Q: A tyrosine sits in a loop just beyond a helix rich in aromatic residues. It belongs to our target, a DUF4911 domain-containing protein from a Deltaproteobacteria bacterium.

Target sequence: MNSVVLRLARKDIAYVKFILEGYDGLGVMRTLDPYTARVVIEYPKAQYDVLASLIDALKKERVVKEVLSWQA

Starting nanobody: QVQLVESGGGLVQAGGSLRLSCAASGFTVSSHIMAWYRQAPGKEREWVAAINRGTDATRYADSVKGRFTISRDNAKNTVYLQMNSLKPEDTAVYYCNVTYLSSSGTYRIYWGQGTQVTVSA

Predicted starting complex, target first:
């Protein structure tokens, strides 16, 4: 029941979804607002460290523009 | 150490074709998600295509779907981008990348140096 809300680069929404699909069990992404590129990733609690590492890597590359919230 | 080297760029007329190569070292291309990006002058990098690890599952940006094909050759540890029906708006520096998961469980994204593609009208 854990989630994280992100703002992405709009052109990268499909790419981020593809990455998550390639790493089974890491998380499932839904688009909240495609115009502003707001998305939510639902993830198992045990995957927090791995997912946070991926998000940090994507933020360094400006694929993730902003981490809006982490929700337990 | 992870390295990626792109090649195959050049000048081509609109409607033409070009194949880019991304030679990888320090990791096995079939074990990681590989992607192509491009950056036109004055614009942010944009994703073009990706190929999944383990399988040949692929995904493309809408602007290139049906014209570009990503593939890999595991024996040569190389990823390709076949670009057909090229348009002037495809003019950009093309980069390959890898979403690399280290043995310590840390993700890193590594980029190549890029190869210039110029499509003349």
């Amino acid at each position: 029941m854990n989630s994280v809300v992100l703002r992405l680069a709009r052109k990268d929404i499909a790419y981020v979804k593809f990455i998550l699909e390639g790493y089974d069990g890491l998380g499932v992404m839904r688009t909240l607002d495609p115009y502003t590129a707001r998305v939510v990733i639902e993830y198992p609690k045990a995957q927090y460290d791995v997912l946070a590492s991926l998000i940090d890597a994507l933020k360094k590359e400006r694929v993730v523009k902003e981490v809006l919230s982490w929700q337990a | 150490q992870v390295q990626l080297v792109e090649s195959g760029g050049g000048l081509v007329q609109a409607g033409g074709s070009l194949r880019l190569s991304c030679a990888a070292s320090g990791f096995t291309v079939s074990s990681h998600i590989m992607a192509w990006y491009r950056q036109a002058p004055g614009k942010e990098r944009e994703w073009v295509a990706a190929i999944n690890r383990g399988t040949d599952a692929t995904r493309y940006a809408d602007s290139v779907k049906g014209r570009f094909t990503i593939s890999r050759d595991n024996a040569k540890n190389t990823v390709y981008l076949q670009m057909n029906s090229l348009k002037p708006e495809d003019t950009a520096v093309y980069y390959c990348n890898v979403t690399y998961l280290s043995s310590s469980g840390t993700y890193r994204i590594y980029w190549g140096q890029g190869t210039q593609v110029t499509v003349s009208a």

How do the two meet?

A: Every structure and outcome here is computed rather than measured. With each chain numbered sequentially, that tyrosine is target Y23. The binder's CDR1 and CDR2 cover it and nearby F18, CDR3 reaches the helix running through V50 to E61, and the framework meets K11, D12, Y15 and E61.

Q: What's R53Y, in the binder's CDR2, likely to do to binding?

A: Likely enhance it, so this variant becomes the running best. Tyrosine keeps arginine's hydrogen bond to the target's G22 backbone and its contact with Y23. It also rests against G22, whose lack of a side chain may suit a flat ring.

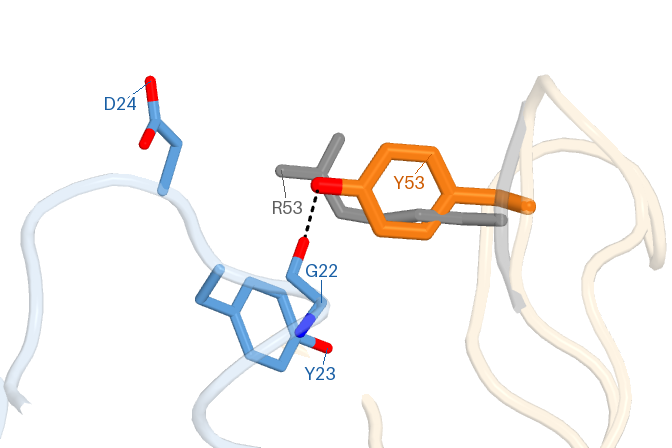
R53Y beside target G22, Y23 and D24, with the old side chain gray, the new one orange and target residues blue. The close-ups each come from a single predicted structure, whose polar contacts are dashed; the description keeps to bonds found in a majority of the models.

Q: Should Y107I in CDR3 be avoided?

A: No, it greatly boosts predicted binding and is carried forward. Isoleucine still touches target Y23, V50 and L54 and keeps the backbone hydrogen bond to S53, while binder L101 gains contact with Y23. This largely hydrophobic patch may disfavor tyrosine's hydroxyl.

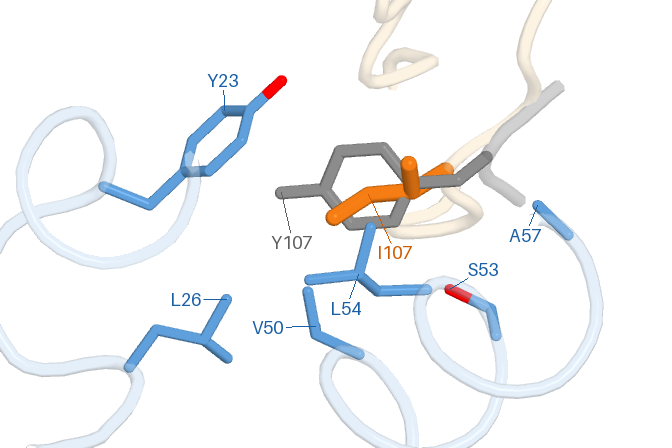
Y107I among target Y23, V50, S53 and L54.

Q: Would you expect I109D in CDR3 to destabilise the complex?

A: Yes, likely severely, so I109 stays. Isoleucine lies against target A57 and L58, whereas the aspartate variant cannot be placed reliably. A negative charge probably fits badly on that nonpolar surface, close to acidic E61.

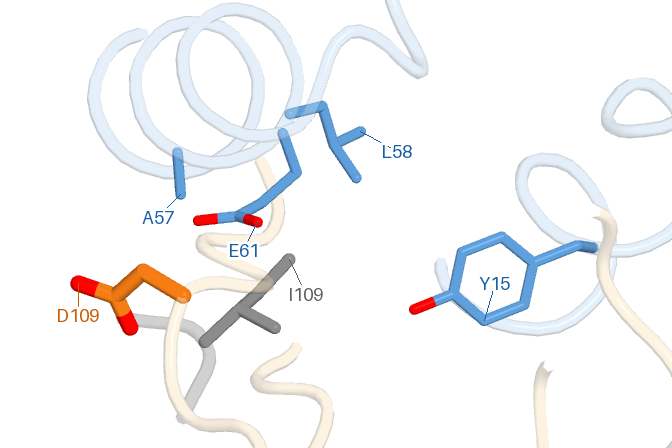
I109D laid onto the earlier design's pose, near target A57, L58 and E61.

Q: What are I51P, Y53F and Y100I together likely to do?

A: Likely diminish binding, and none is kept. Without the hydroxyl, F53 loses the hydrogen bond to target G22 and any consistent contact. That is a plausible cause, although the replacements at 51 and 100, both peripheral, could alter the loops' shape.

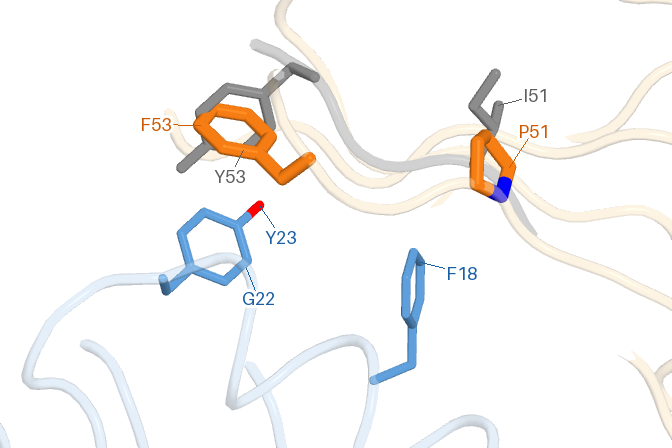
Y53F and I51P near target F18, G22 and Y23.

Q: Should I33F in CDR1 be avoided?

A: Yes, predicted binding drops steeply, so I33 stays. Isoleucine nestles among target F18, I19 and Y23. Phenylalanine keeps the first two but trades Y23 for Y15, suggesting that the ring fits this hollow poorly.

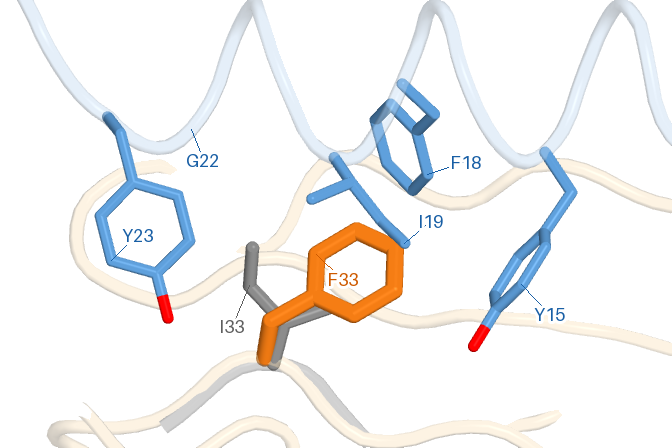
I33F among target Y15, F18, I19 and Y23.

Q: Would you expect I33N with Y100V to destabilise the complex?

A: Yes, likely by a lot, and both are dropped. Small, polar asparagine only grazes the target residues that isoleucine sits firmly against. Position 100 is marginal before and after, so lost hydrophobic contact at 33 is the likelier cause.

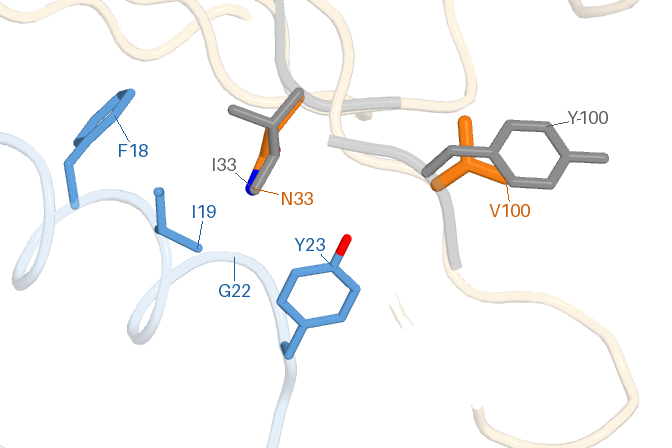
I33N and Y100V near target F18, I19, G22 and Y23.

Q: What are A50M, L101V and I107Y likely to do to binding?

A: Likely diminish it sharply, leaving the running best unchanged. M50 in CDR2 adds contact with target Y15, but the shorter V101 hardly reaches Y23, and binder R45 and W111 lose contacts with E61. Position 107 also regains the tyrosine that fared worse earlier, though the blame cannot be apportioned.

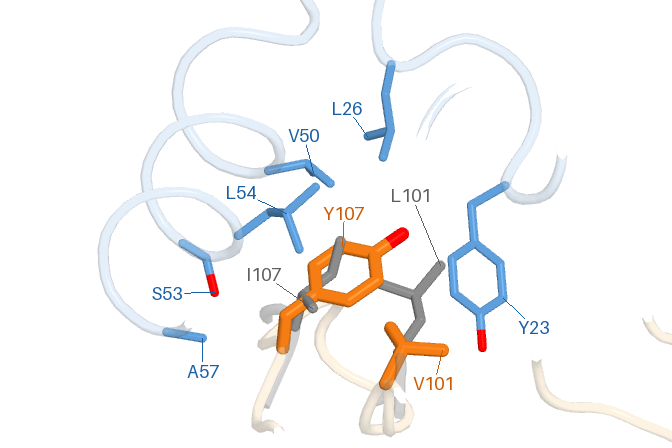
I107Y and L101V near target Y23, V50, S53 and L54.

Q: Should N52Q, Y53R and T99V together be avoided?

A: No, they boost predicted binding, giving a new running best. The longer Q52 adds a hydrogen bond to the target's F18 backbone, and R53 keeps the one to G22. In CDR3, V99 gives up threonine's contacts with Y23 for hydrophobic contact with I19. Arginine alone fared worse than tyrosine, which hints that the gain involves the other replacements.

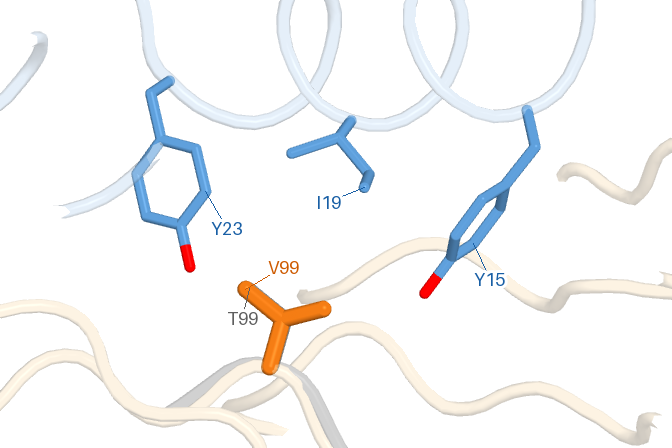
T99V near target Y15, I19 and Y23.

Q: Would you expect I51L with I109Y to destabilise the complex?

A: Yes, it is likely destabilised, so neither is retained. Y109 gains a hydrogen bond to target Y15 and contact with E61, while position 51 stays peripheral. However, binder I33 loses F18 and E46 loses its salt bridge to K11. The bulkier ring may shift the whole binder.

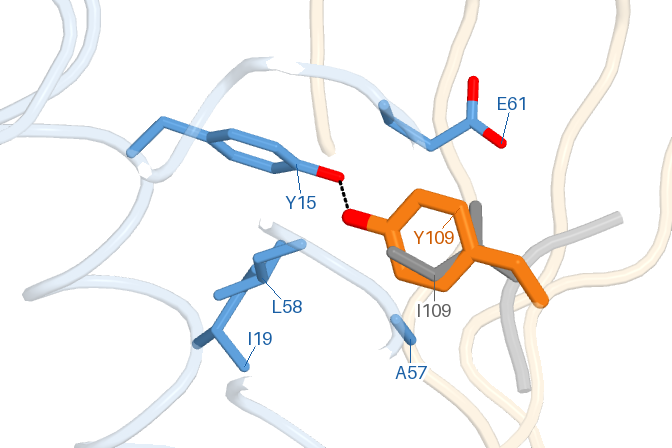
I109Y near target Y15, A57, L58 and E61.

Q: What's R59H in CDR2 likely to do to binding?

A: Likely diminish it, so R59 stays. Arginine lies along target A14 and F18 and forms a salt bridge with E21. Histidine, shorter and mostly uncharged, keeps only F18, and the framework loses contacts with K11 and A14.

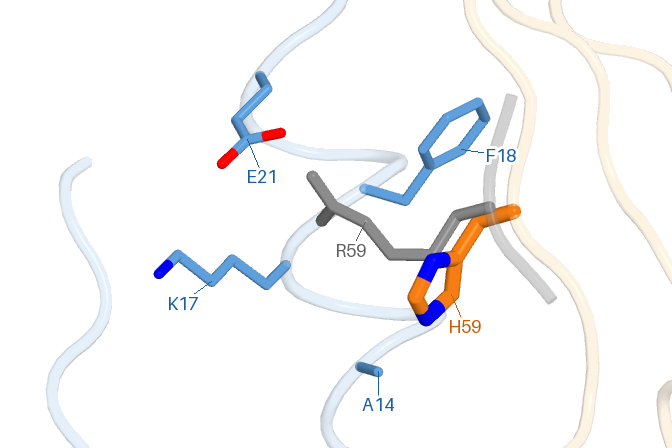
R59H beside target A14, F18 and E21.

Q: Should T58D with I107F be avoided?

A: No, predicted binding rises, and the pair joins the running best. F107 keeps isoleucine's contacts and extends to target L26 and S53, while position 58 in CDR2 still only brushes F18. A ring without a hydroxyl plausibly fills the patch better, although its effect is not isolated.

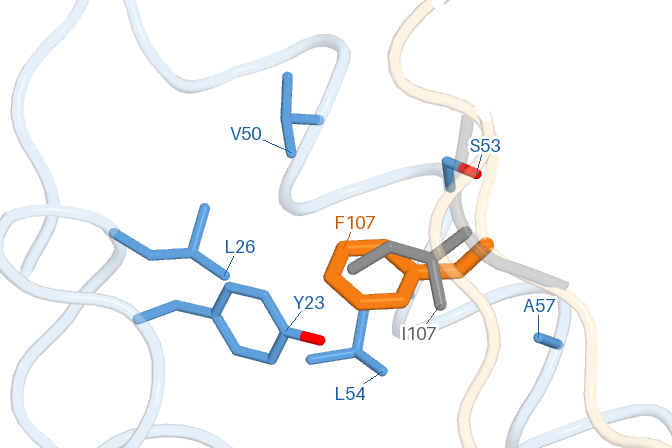
I107F among target Y23, L26, V50, S53 and L54.

Q: Would you expect I33Y, A57G and R108D to destabilise the complex?

A: Yes, it is likely destabilised, and all are discarded. Y33 gains a hydrogen bond to the target's Y15 backbone but loses Y23, as phenylalanine did. Binder positions 57 and 108 remain at the fringe, so the ring at 33 is the main suspect.

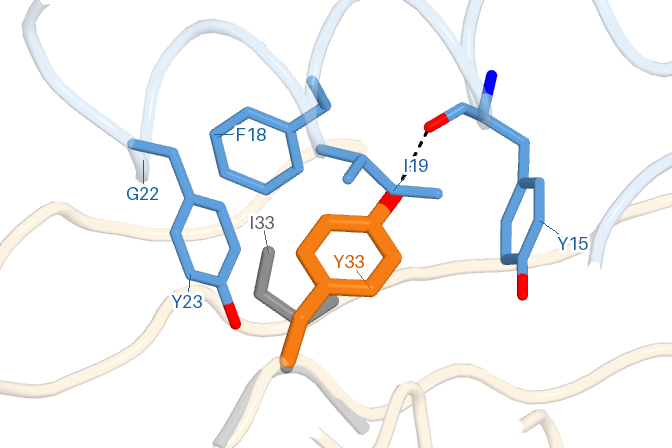
I33Y among target Y15, F18, I19 and Y23.

Q: What's R59K likely to do to binding?

A: Likely nothing much, and arginine remains. Lysine keeps target F18 but loses A14 and the E21 salt bridge, so that bridge seems dispensable. Its length or charge may explain why it fares better than histidine, though both touch only F18.

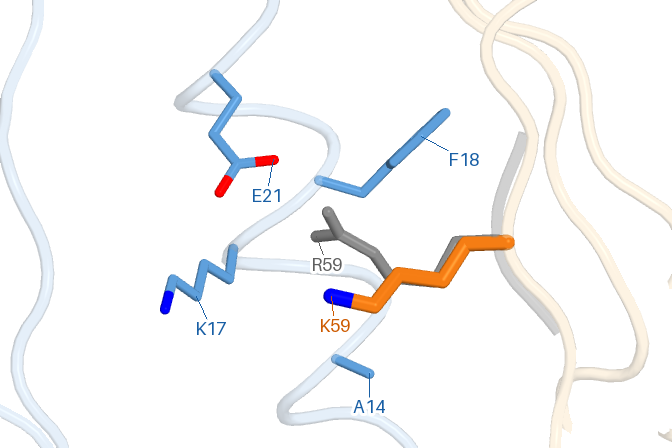
R59K beside target A14, F18 and E21.

Q: Should I109P be avoided?

A: Yes, predicted binding drops, and it is rejected. Proline touches target A57 and E61 but loses L58, and the hydrogen bonds from binder Y37 to D12 and N97 to Y15 disappear. Its rigid ring may distort CDR3.

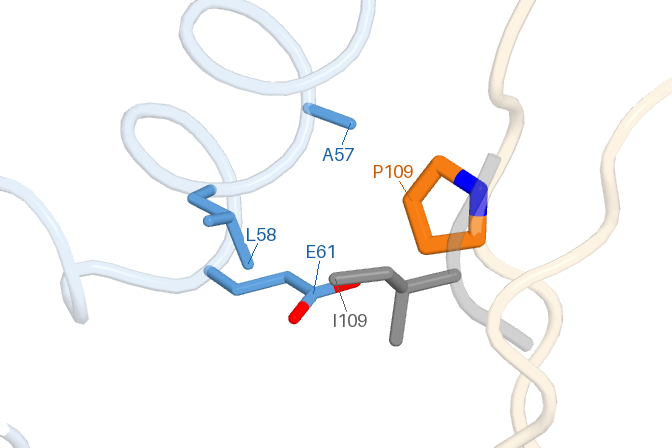
I109P beside target A57, L58 and E61.

Q: Would you expect A57F, D58N and L101P to destabilise the complex?

A: No, stability likely stays about the same, and the running best stands. Binder F57 now leans on target F18, N58 remains peripheral, and P101 keeps contact with Y23, while F107 loses L26. Gains and losses may cancel.

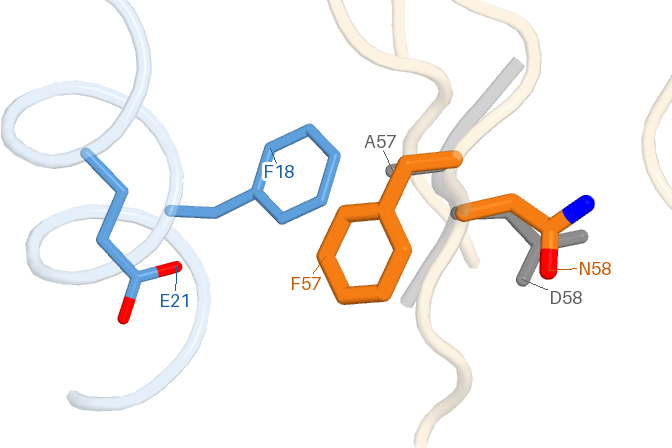
A57F and D58N near target F18 and E21.

Q: What's I109L likely to do to binding?

A: Likely diminish it, so isoleucine stays. Leucine keeps target L58 and E61 but misses A57, and binder Y37 loses its hydrogen bond to D12. The two side chains are equal in size, so the position of the branch appears to matter.

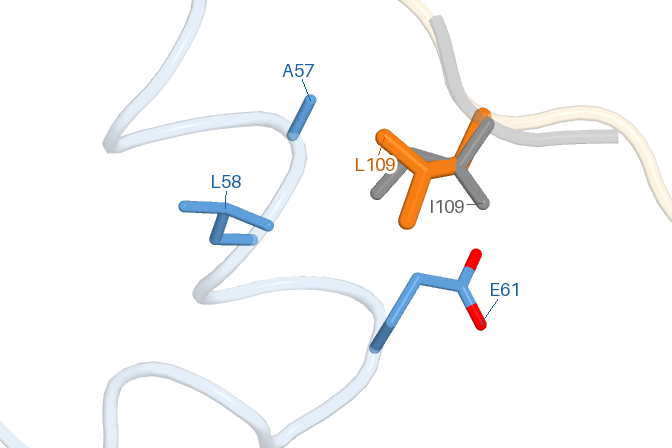
I109L beside target A57, L58 and E61.

Q: Should R53P, G105L and I109V together be avoided?

A: Yes, predicted binding drops, and none is adopted. P53 cannot donate the hydrogen bond to target G22, and the shorter V109 loses A57 and L58. L105 in CDR3 gains V50, but F107 loses it. Any of these could contribute.

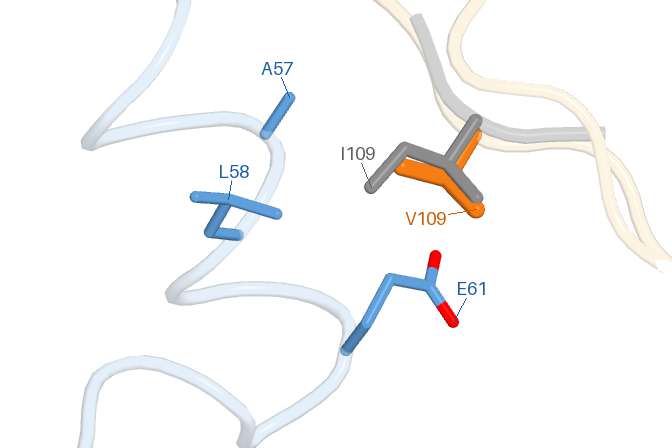
I109V beside target A57, L58 and E61.

Q: Which design comes out best overall?

A: The variant that adds T58D and I107F. It differs from the start by N52Q, T58D, T99V and Y107F, and it is predicted to bind far better, with a confidently modelled interface.

Final sequence: QVQLVESGGGLVQAGGSLRLSCAASGFTVSSHIMAWYRQAPGKEREWVAAIQRGTDADRYADSVKGRFTISRDNAKNTVYLQMNSLKPEDTAVYYCNVVYLSSSGTFRIYWGQGTQVTVSA

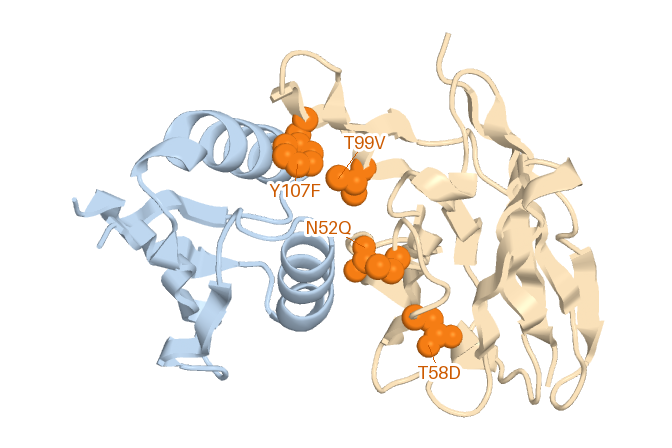
The whole final complex, with the target pale blue, the binder pale orange and side chains that differ from the start as orange spheres.

Q: So what does this target want from a binder?

A: The predictions favor closely fitted hydrophobic side chains: isoleucine at binder 33 against target F18, I19 and Y23, isoleucine at 109 against A57 and L58, and phenylalanine or isoleucine at 107 against Y23, V50 and L54.

They also favor a hydrogen bond donor at 53, arginine or tyrosine, for the G22 backbone, and a long basic side chain at 59 beside F18. Q52 and V99 look useful, though their support comes only in combination. Framework residues Y37, R45, E46, W47 and W111 complete the modelled interface at target K11, D12, A14, Y15 and E61.

The predictions disfavor rings or asparagine at 33, tyrosine at 107, histidine at 59, and every replacement tried at 109, especially aspartate. A new hydrogen bond does not appear to make up for a poorer hydrophobic fit.